# Fitting a helical minibinder to S-adenosylmethionine decarboxylase

An exposed β-sheet poses a chemical problem: a binder must cover aromatic and aliphatic side chains while accommodating the histidines and charged groups among them. Here the sheet belonged to the S-adenosylmethionine decarboxylase proenzyme of an Armatimonadota bacterium, and the binder had 72 residues. All structures and outcomes came from computational prediction, with nothing measured in the lab.

Target sequence: MPTQSTTPINGKGVGRQLIMECWECNDKIYSREAIEEALREAVRRANATLLATYVHEFEPYGVSAVAVNAESHIFIHTWPEMGYIAFDAFTCGDHAIPEEAARVIKEVFQPRRVKTYELLRGHWP

Starting binder: DEKIRRLEELVERPNPNFDEIWDYAMKVAYEYVEKAKESERNGEKFLLLFLIMRAASLGDKEGALKYVRMMN

Co-folded model of the target and the binder:
Amino acid sequence: MPTQSTTPINGKGVGRQLIMECWECNDKIYSREAIEEALREAVRRANATLLATYVHEFEPYGVSAVAVNAESHIFIHTWPEMGYIAFDAFTCGDHAIPEEAARVIKEVFQPRRVKTYELLRGHWP
Amino acid sequence: DEKIRRLEELVERPNPNFDEIWDYAMKVAYEYVEKAKESERNGEKFLLLFLIMRAASLGDKEGALKYVRMMN
Repeated sequence: MPTQSTTPINGKGVGRQLIMECWECNDKIYSREAIEEALREAVRRANATLLATYVHEFEPYGVSAVAVNAESHIFIHTWPEMGYIAFDAFTCGDHAIPEEAARVIKEVFQPRRVKTYELLRGHWP
Repeated sequence: DEKIRRLEELVERPNPNFDEIWDYAMKVAYEYVEKAKESERNGEKFLLLFLIMRAASLGDKEGALKYVRMMN
């Protein structure tokens, strides 16, 4: 990070990060296919333009999946043996609706306990 | 890779700046999109960058260190 740039500078916009933790998810959490489908639907519902998607299985830890465009991403990582899903969405601009992506995750995996955080990200103000 | 090495240096600091880690990891991840398709290992590294970003979001230095070291 440039030294002069560490001085507060007005940025162009505000990025929003929506972090959600889901516990006691249903058995679909074991399915890579269900996770991939949920990610695709989450992208559509969030009104995000998909640049690339990638899914990877981390033995023995679970499945990671991410959809990314030029300035946004939706990320899921699962711990099936714990019934737990980590969700992160970062968006810039007015058109994306990360809350809709989070709603898709809740609809598909039906967690009994959920915790959500919002963060302002990147450059400000 | 020079970018991954820089990310590791940011995470290894005694008092890491988690916003700086998140910002840099995101930049690297978006530049890595095409490289992620080249191999299973590169795909793994790509997903590790998002795990690093999550750890940084939660102020979790131990998690961030774990994930960045898995990239090596």

In the starting model, binder helix 3 laid F46, L47, F50 and L51 across a patch including target Y54, F58, V66 and F75. On helix 2, W22 and M26 rested against target F90, and D19 formed a salt bridge with target R121. Each round mutated the incumbent, the best binder so far, and was compared with it.

## Round 1

W22Y, L48M and F50Q together were predicted to weaken binding greatly. The variant had no reliable docked arrangement, so its contacts could not be read. W22 had lain against target Q17, F90 and R121, L48 against F58, and F50 against V66, H73 and F75. Shrinking one aromatic and making another polar plausibly cost nonpolar surface, though the effects could not be separated.

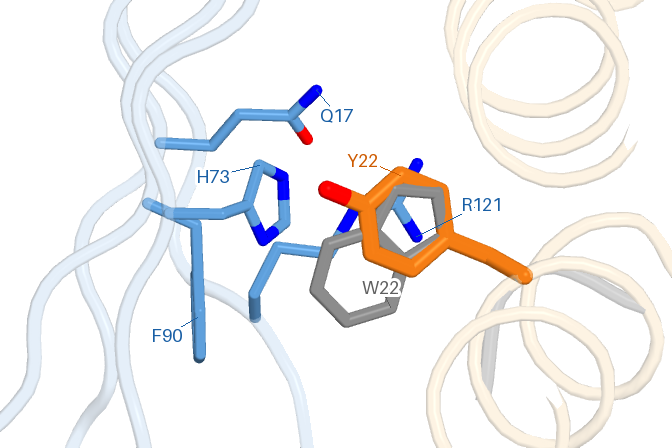
W22Y, overlaid on the earlier pose near target Q17, H73, F90 and R121, with the old side chain gray, the new one orange and target residues blue. Dashes in these pictures mark polar contacts in a single prediction; the text follows the consensus of the predictions, so the two can differ.

## Round 2

G43K, on helix 3, was predicted to strengthen binding and became the incumbent. Glycine had only grazed target Y54. Lysine lay along target Y54, V55 and H56 and hydrogen-bonded to the V55 backbone. That added reach apparently outweighed both the nearby positive charge of target R32 and binder Y30's lost packing against target A70, E71 and S72.

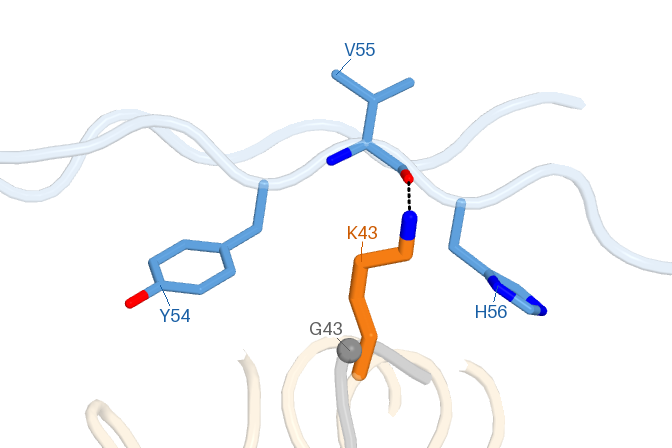
G43K beside target Y54, V55 and H56.

## Round 3

M26R, on helix 2, was predicted to be neutral and was not kept. Methionine had packed against target H73 and F90. Arginine retained F90, gave up H73 and hydrogen-bonded to the backbone of target E71, apparently an even trade of packing for a polar contact.

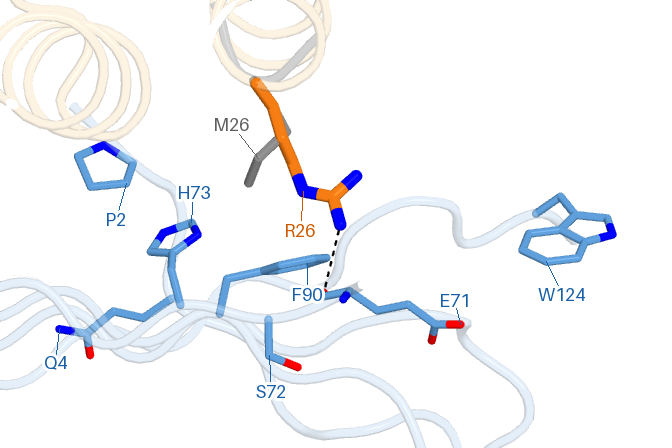
M26R with target residues including E71, S72, H73 and F90.

## Round 4

Predicted affinity rose with L47M and R54T, and both were carried forward. The flexible methionine kept nearly all of leucine's contacts, spanning target Y54, V55, H56, F58, S64 and V66. Arginine had made a salt bridge with target E21 and hydrogen bonds to Y84 and the F87 backbone; threonine instead packed against and hydrogen-bonded to target D88. A short polar residue may fit the sheet more comfortably here, but neither mutation was tested alone.

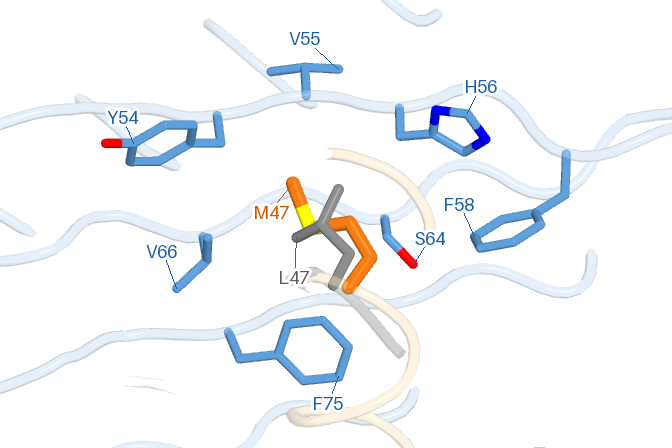
L47M among target Y54, V55, H56, F58, S64, V66 and F75.

## Round 5

With L51K, predicted binding was weaker. Leucine had sat on helix 3 against an aromatic cluster of target F58, F75, H77 and W79. Lysine gained a hydrogen bond to H77 but lost W79. The bond probably could not repay the cost of drawing a charged group out of water and in among the rings.

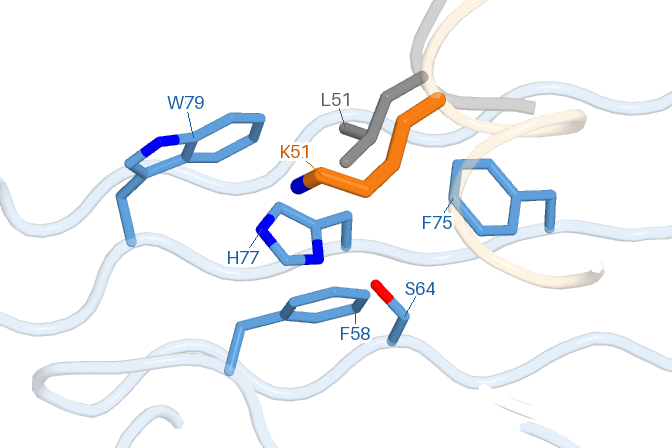
L51K near target F58, S64, F75, H77 and W79.

## Round 6

The combination of F46L, L48E and L51Q was predicted to be strongly deleterious. L46 kept target Y54 but no longer reached V66, and E48 lost leucine's contact with target F58. Q51 hydrogen-bonded to target H77 while releasing F58 and W79. Removing both leucines from F58 offered a plausible explanation, without establishing any one mutation's share.

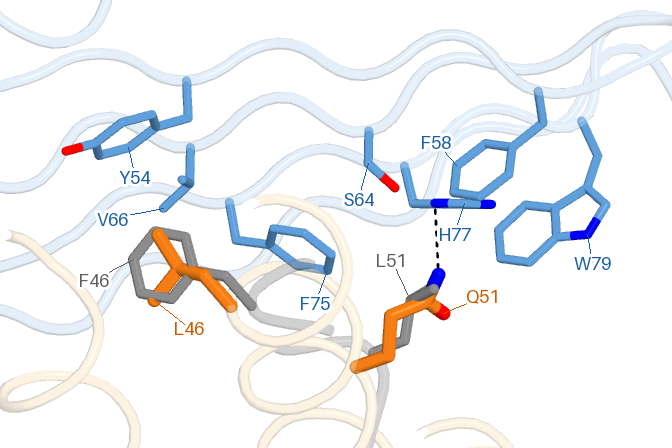
L51Q and F46L with target residues including Y54, F58, V66, H77 and W79.

## Round 7

Predicted affinity fell sharply with K43Y, M47I and S57F. The model could not place this variant with confidence. The mutations removed K43's bond to the target V55 backbone, put a β-branched residue where M47 had spread across the sheet, and eliminated the hydroxyl linking S57 to target Q17 and R121. Any of these might have contributed.

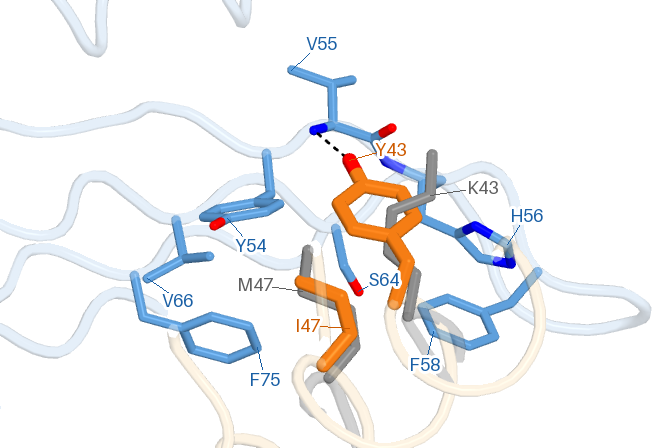
M47I and K43Y with target residues including Y54, V55, H56 and F58.

## Round 8

The E44L and F50W variant was predicted to bind much more weakly. Both new side chains kept their predecessors' partners: target H56 and F58 for L44, and target V66, H73 and F75 for W50. However, binder M47 lost target V55 and F58, and K43 lost its packing on V55. The larger indole may have displaced helix 3, although E44L could also have mattered.

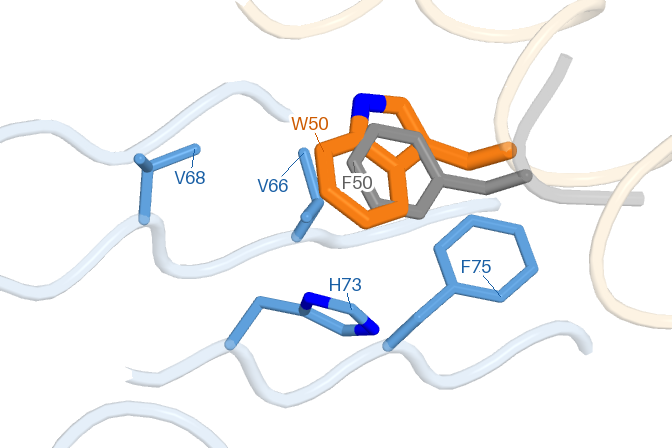
F50W against target V66, V68, H73 and F75.

## Round 9

M26R, F46L and A55F were together predicted to be beneficial, giving a new incumbent. R26 exchanged packing on target F90 for a bond to the E71 backbone, and L46 kept target Y54 while losing V66. F55 reached target W79, with which alanine had made no lasting contact, and binder L58 gained target I19. The new aromatic pairing was an attractive explanation, but it was not isolated here.

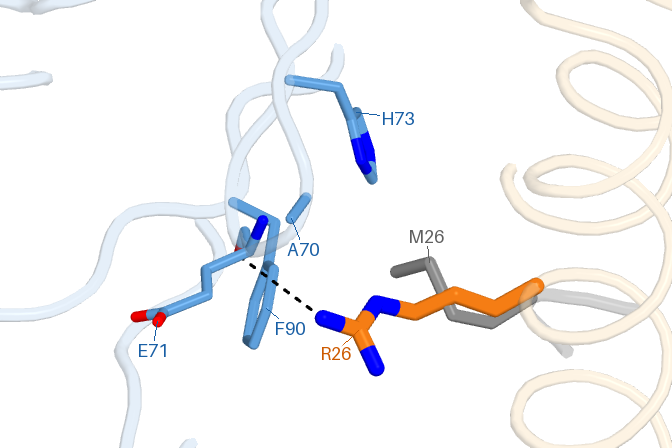
M26R near target A70, E71, H73 and F90.

## Round 10

L48G, F55Y and S57D were predicted to weaken binding substantially. G48 all but lost target F58, whereas Y55 kept target W79 and added a hydrogen bond to it. D57 formed a salt bridge with target R121 but lay close to the negative D88, and binder T54 lost its bond to D88. Charge repulsion and a helix-destabilizing glycine may have outweighed the new polar interactions.

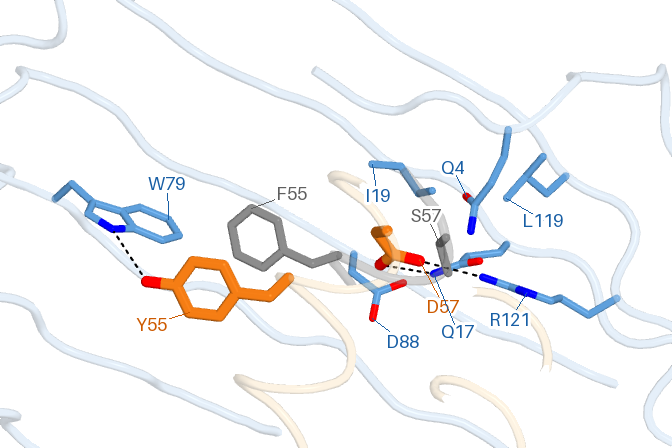
S57D and F55Y with target residues including Q17, W79, D88 and R121.

## Round 11

On its own, S57H produced a large fall in predicted affinity. Serine had hydrogen-bonded to target Q17 and R121 while touching I19. Histidine packed against target I19 and L119 but made neither bond, and binder L58 lost I19. This spot on helix 3 seemed to need a small, precisely placed hydroxyl more than extra surface.

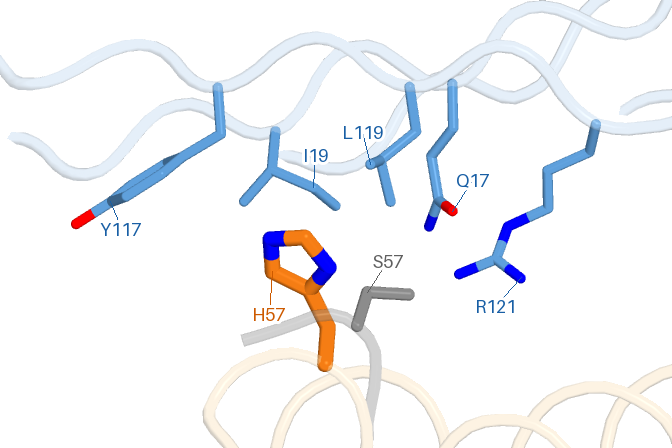
S57H among target Q17, I19, Y117, L119 and R121.

## Round 12

Predicted binding was far weaker with R26K, L51K and L58F. K26 lost the bond to the target E71 backbone, and K51 lost target F75 and W79 while touching F58. F58 of the binder added target A86 to leucine's partners I19, E21 and Y117, but binder K37 and K43 came off target Y54. L51K had already been unfavorable alone; the others' roles remained uncertain.

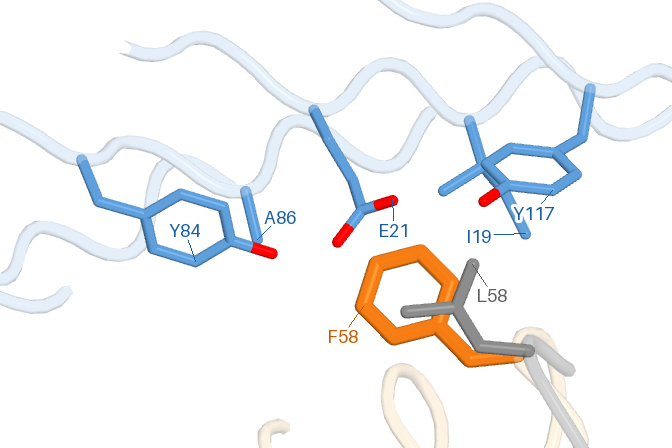
L58F near target I19, E21, Y84, A86 and Y117.

## Round 13

K43E with E44M left predicted affinity essentially unchanged, and the incumbent stayed. E43 still packed against target Y54 and H56, replaced the V55 backbone bond with one to H56, and removed the like-charge pairing with target R32. M44 touched target H56 and F58, as glutamate had. Reach and a hydrogen bond may matter more at position 43 than the sign of the charge.

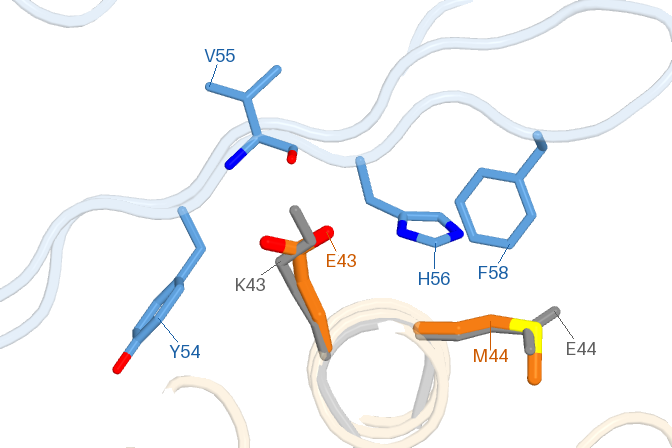
K43E and E44M beside target Y54, V55, H56 and F58.

## Round 14

F50I was predicted to be deleterious. Phenylalanine had spanned target V66, V68, H73 and F75 from the middle of helix 3. Isoleucine no longer reached V68, and new contacts from binder W22 and R26 did not compensate. Hydrophobicity alone seemed insufficient; the flat phenyl ring probably matched the shape of this patch.

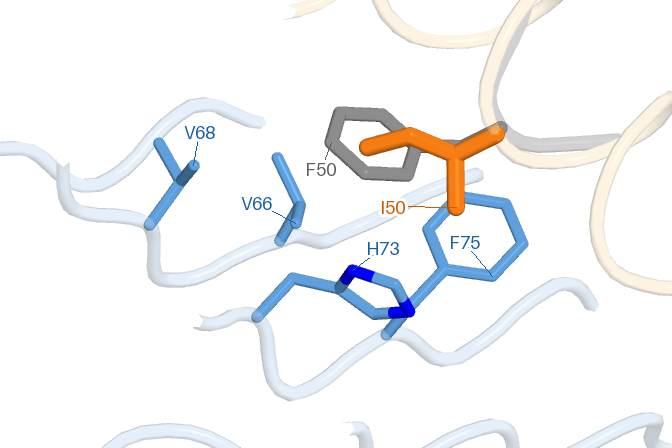
F50I against target V66, V68, H73 and F75.

## Round 15

M47L and L51P lowered predicted affinity steeply. L47 kept most of methionine's partners but lost target V55. P51 retained only target F75, leaving H77 and W79. Proline lacks the amide hydrogen needed within a helix, so distortion of helix 3 was a likely contributor, consistent with binder K43 and E44 also losing packing.

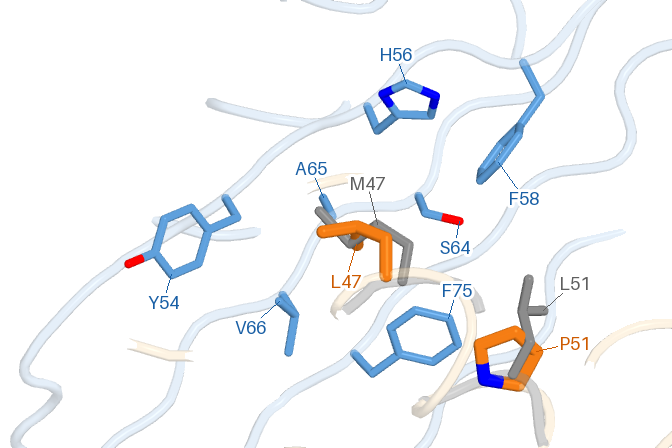
M47L and L51P with target residues including Y54, F58, V66 and F75.

## Round 16

W22T, K43F and L46Y were predicted to be highly deleterious. No dependable pose emerged, leaving the cause open. Threonine could hardly replace the indole that had covered target F90 and R121. Phenylalanine could not reproduce lysine's bond to the target V55 backbone, and the two new rings may have crowded target Y54.

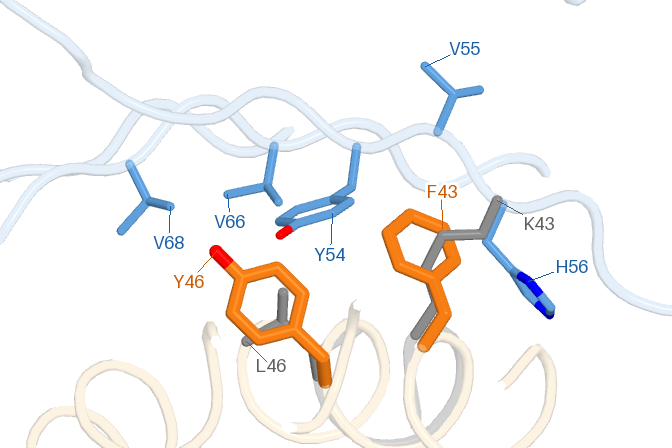
K43F and L46Y, overlaid on the earlier pose near target Y54, V55, H56, V66 and V68.

## Round 17

F55I made no appreciable difference to predicted binding and was not adopted. Phenylalanine had rested on target W79, whereas isoleucine had no consistent partner, and binder L51 regained target F58. The ring contact therefore looked dispensable, which cautioned against crediting it with the gain in round 9.

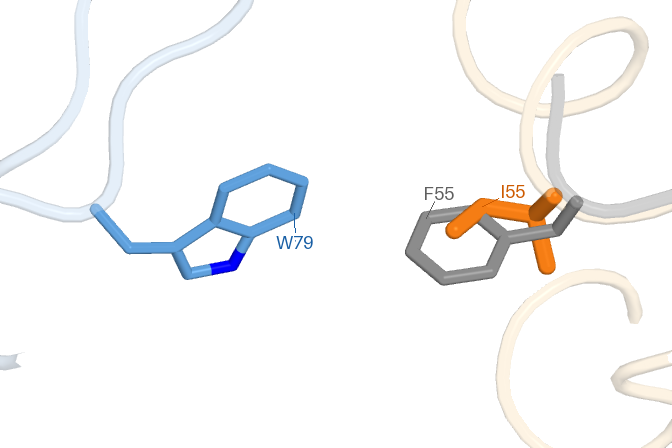
F55I beside target W79.

## Round 18

The variant carrying Y30M, L51S and T54K was predicted to bind more weakly. M30 touched target V68 in place of tyrosine's packing and backbone bond at A70. S51 scarcely reached the aromatic cluster, and K54 traded the bond to target D88 for packing on A86. Binder R26 found new backbone partners in the target loop around A70, perhaps softening these losses.

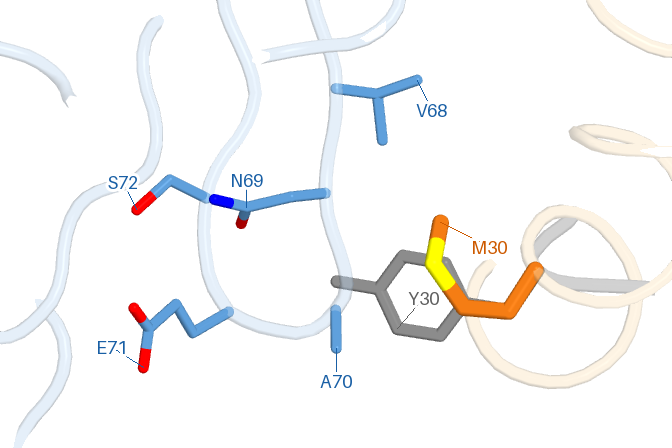
Y30M near target V68, N69, A70, E71 and S72.

## Round 19

Y30L, K43M and L51E were predicted to weaken binding. L30 and M43 kept some packing but lost their bonds to the target backbone at A70 and V55, respectively. E51 touched the same target F75, H77 and W79 as leucine, now with a carboxylate that would be costly to bury. Lost hydrogen bonds and misplaced charge could both have contributed.

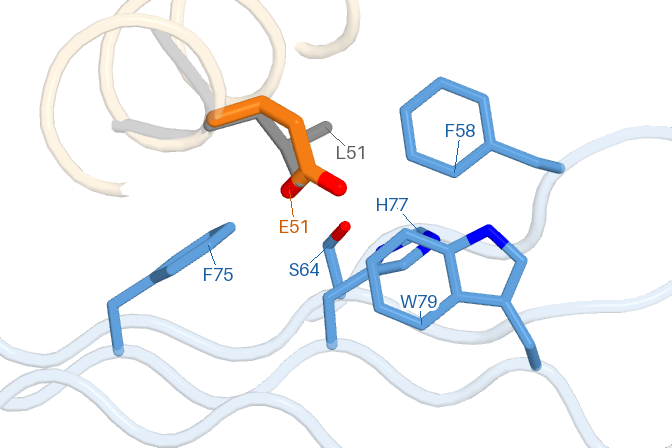
L51E near target F58, S64, F75, H77 and W79.

## The resulting design

The round 9 incumbent was the best overall, carrying M26R, G43K, F46L, L47M, R54T and A55F. Its interface was modelled with confidence, and its predicted binding was far stronger than the starting binder's.

Final binder: DEKIRRLEELVERPNPNFDEIWDYARKVAYEYVEKAKESERNKEKLMLLFLIMTFASLGDKEGALKYVRMMN

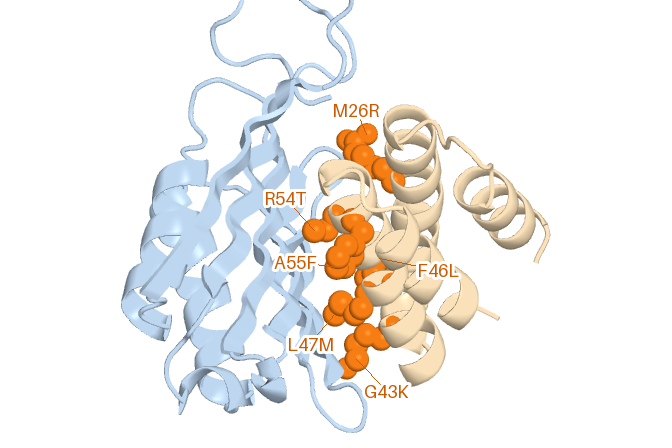
The final complex, with the target pale blue, the binder pale orange and side chains that differ from the start as orange spheres.

## What this target wants

The predictions favored a well-fitted nonpolar core on binder helix 3: phenylalanine at 50 over target V66, V68, H73 and F75, and leucine at 51 against target F75, H77 and W79. Methionine at 47 and leucine at 48 covered target F58, and tryptophan at 22 covered target F90 and R121, although these were only ever changed in combinations.

Around that core, the predictions favored polar side chains of suitable length: serine at 57 for target Q17 and R121, and a long, hydrogen-bonding residue at 43 beside target Y54 and H56. Threonine at 54, bonded to target D88, and tyrosine at 30, bonded to the target A70 backbone, had less direct support. Positions 26 and 55 tolerated some variation.

The changes to avoid were charged or polar residues or proline at 51, a differently shaped side chain at 50, and anything larger than serine at 57. New hydrogen bonds and salt bridges did not rescue predicted binding when they came with lost packing or a poorly placed charge.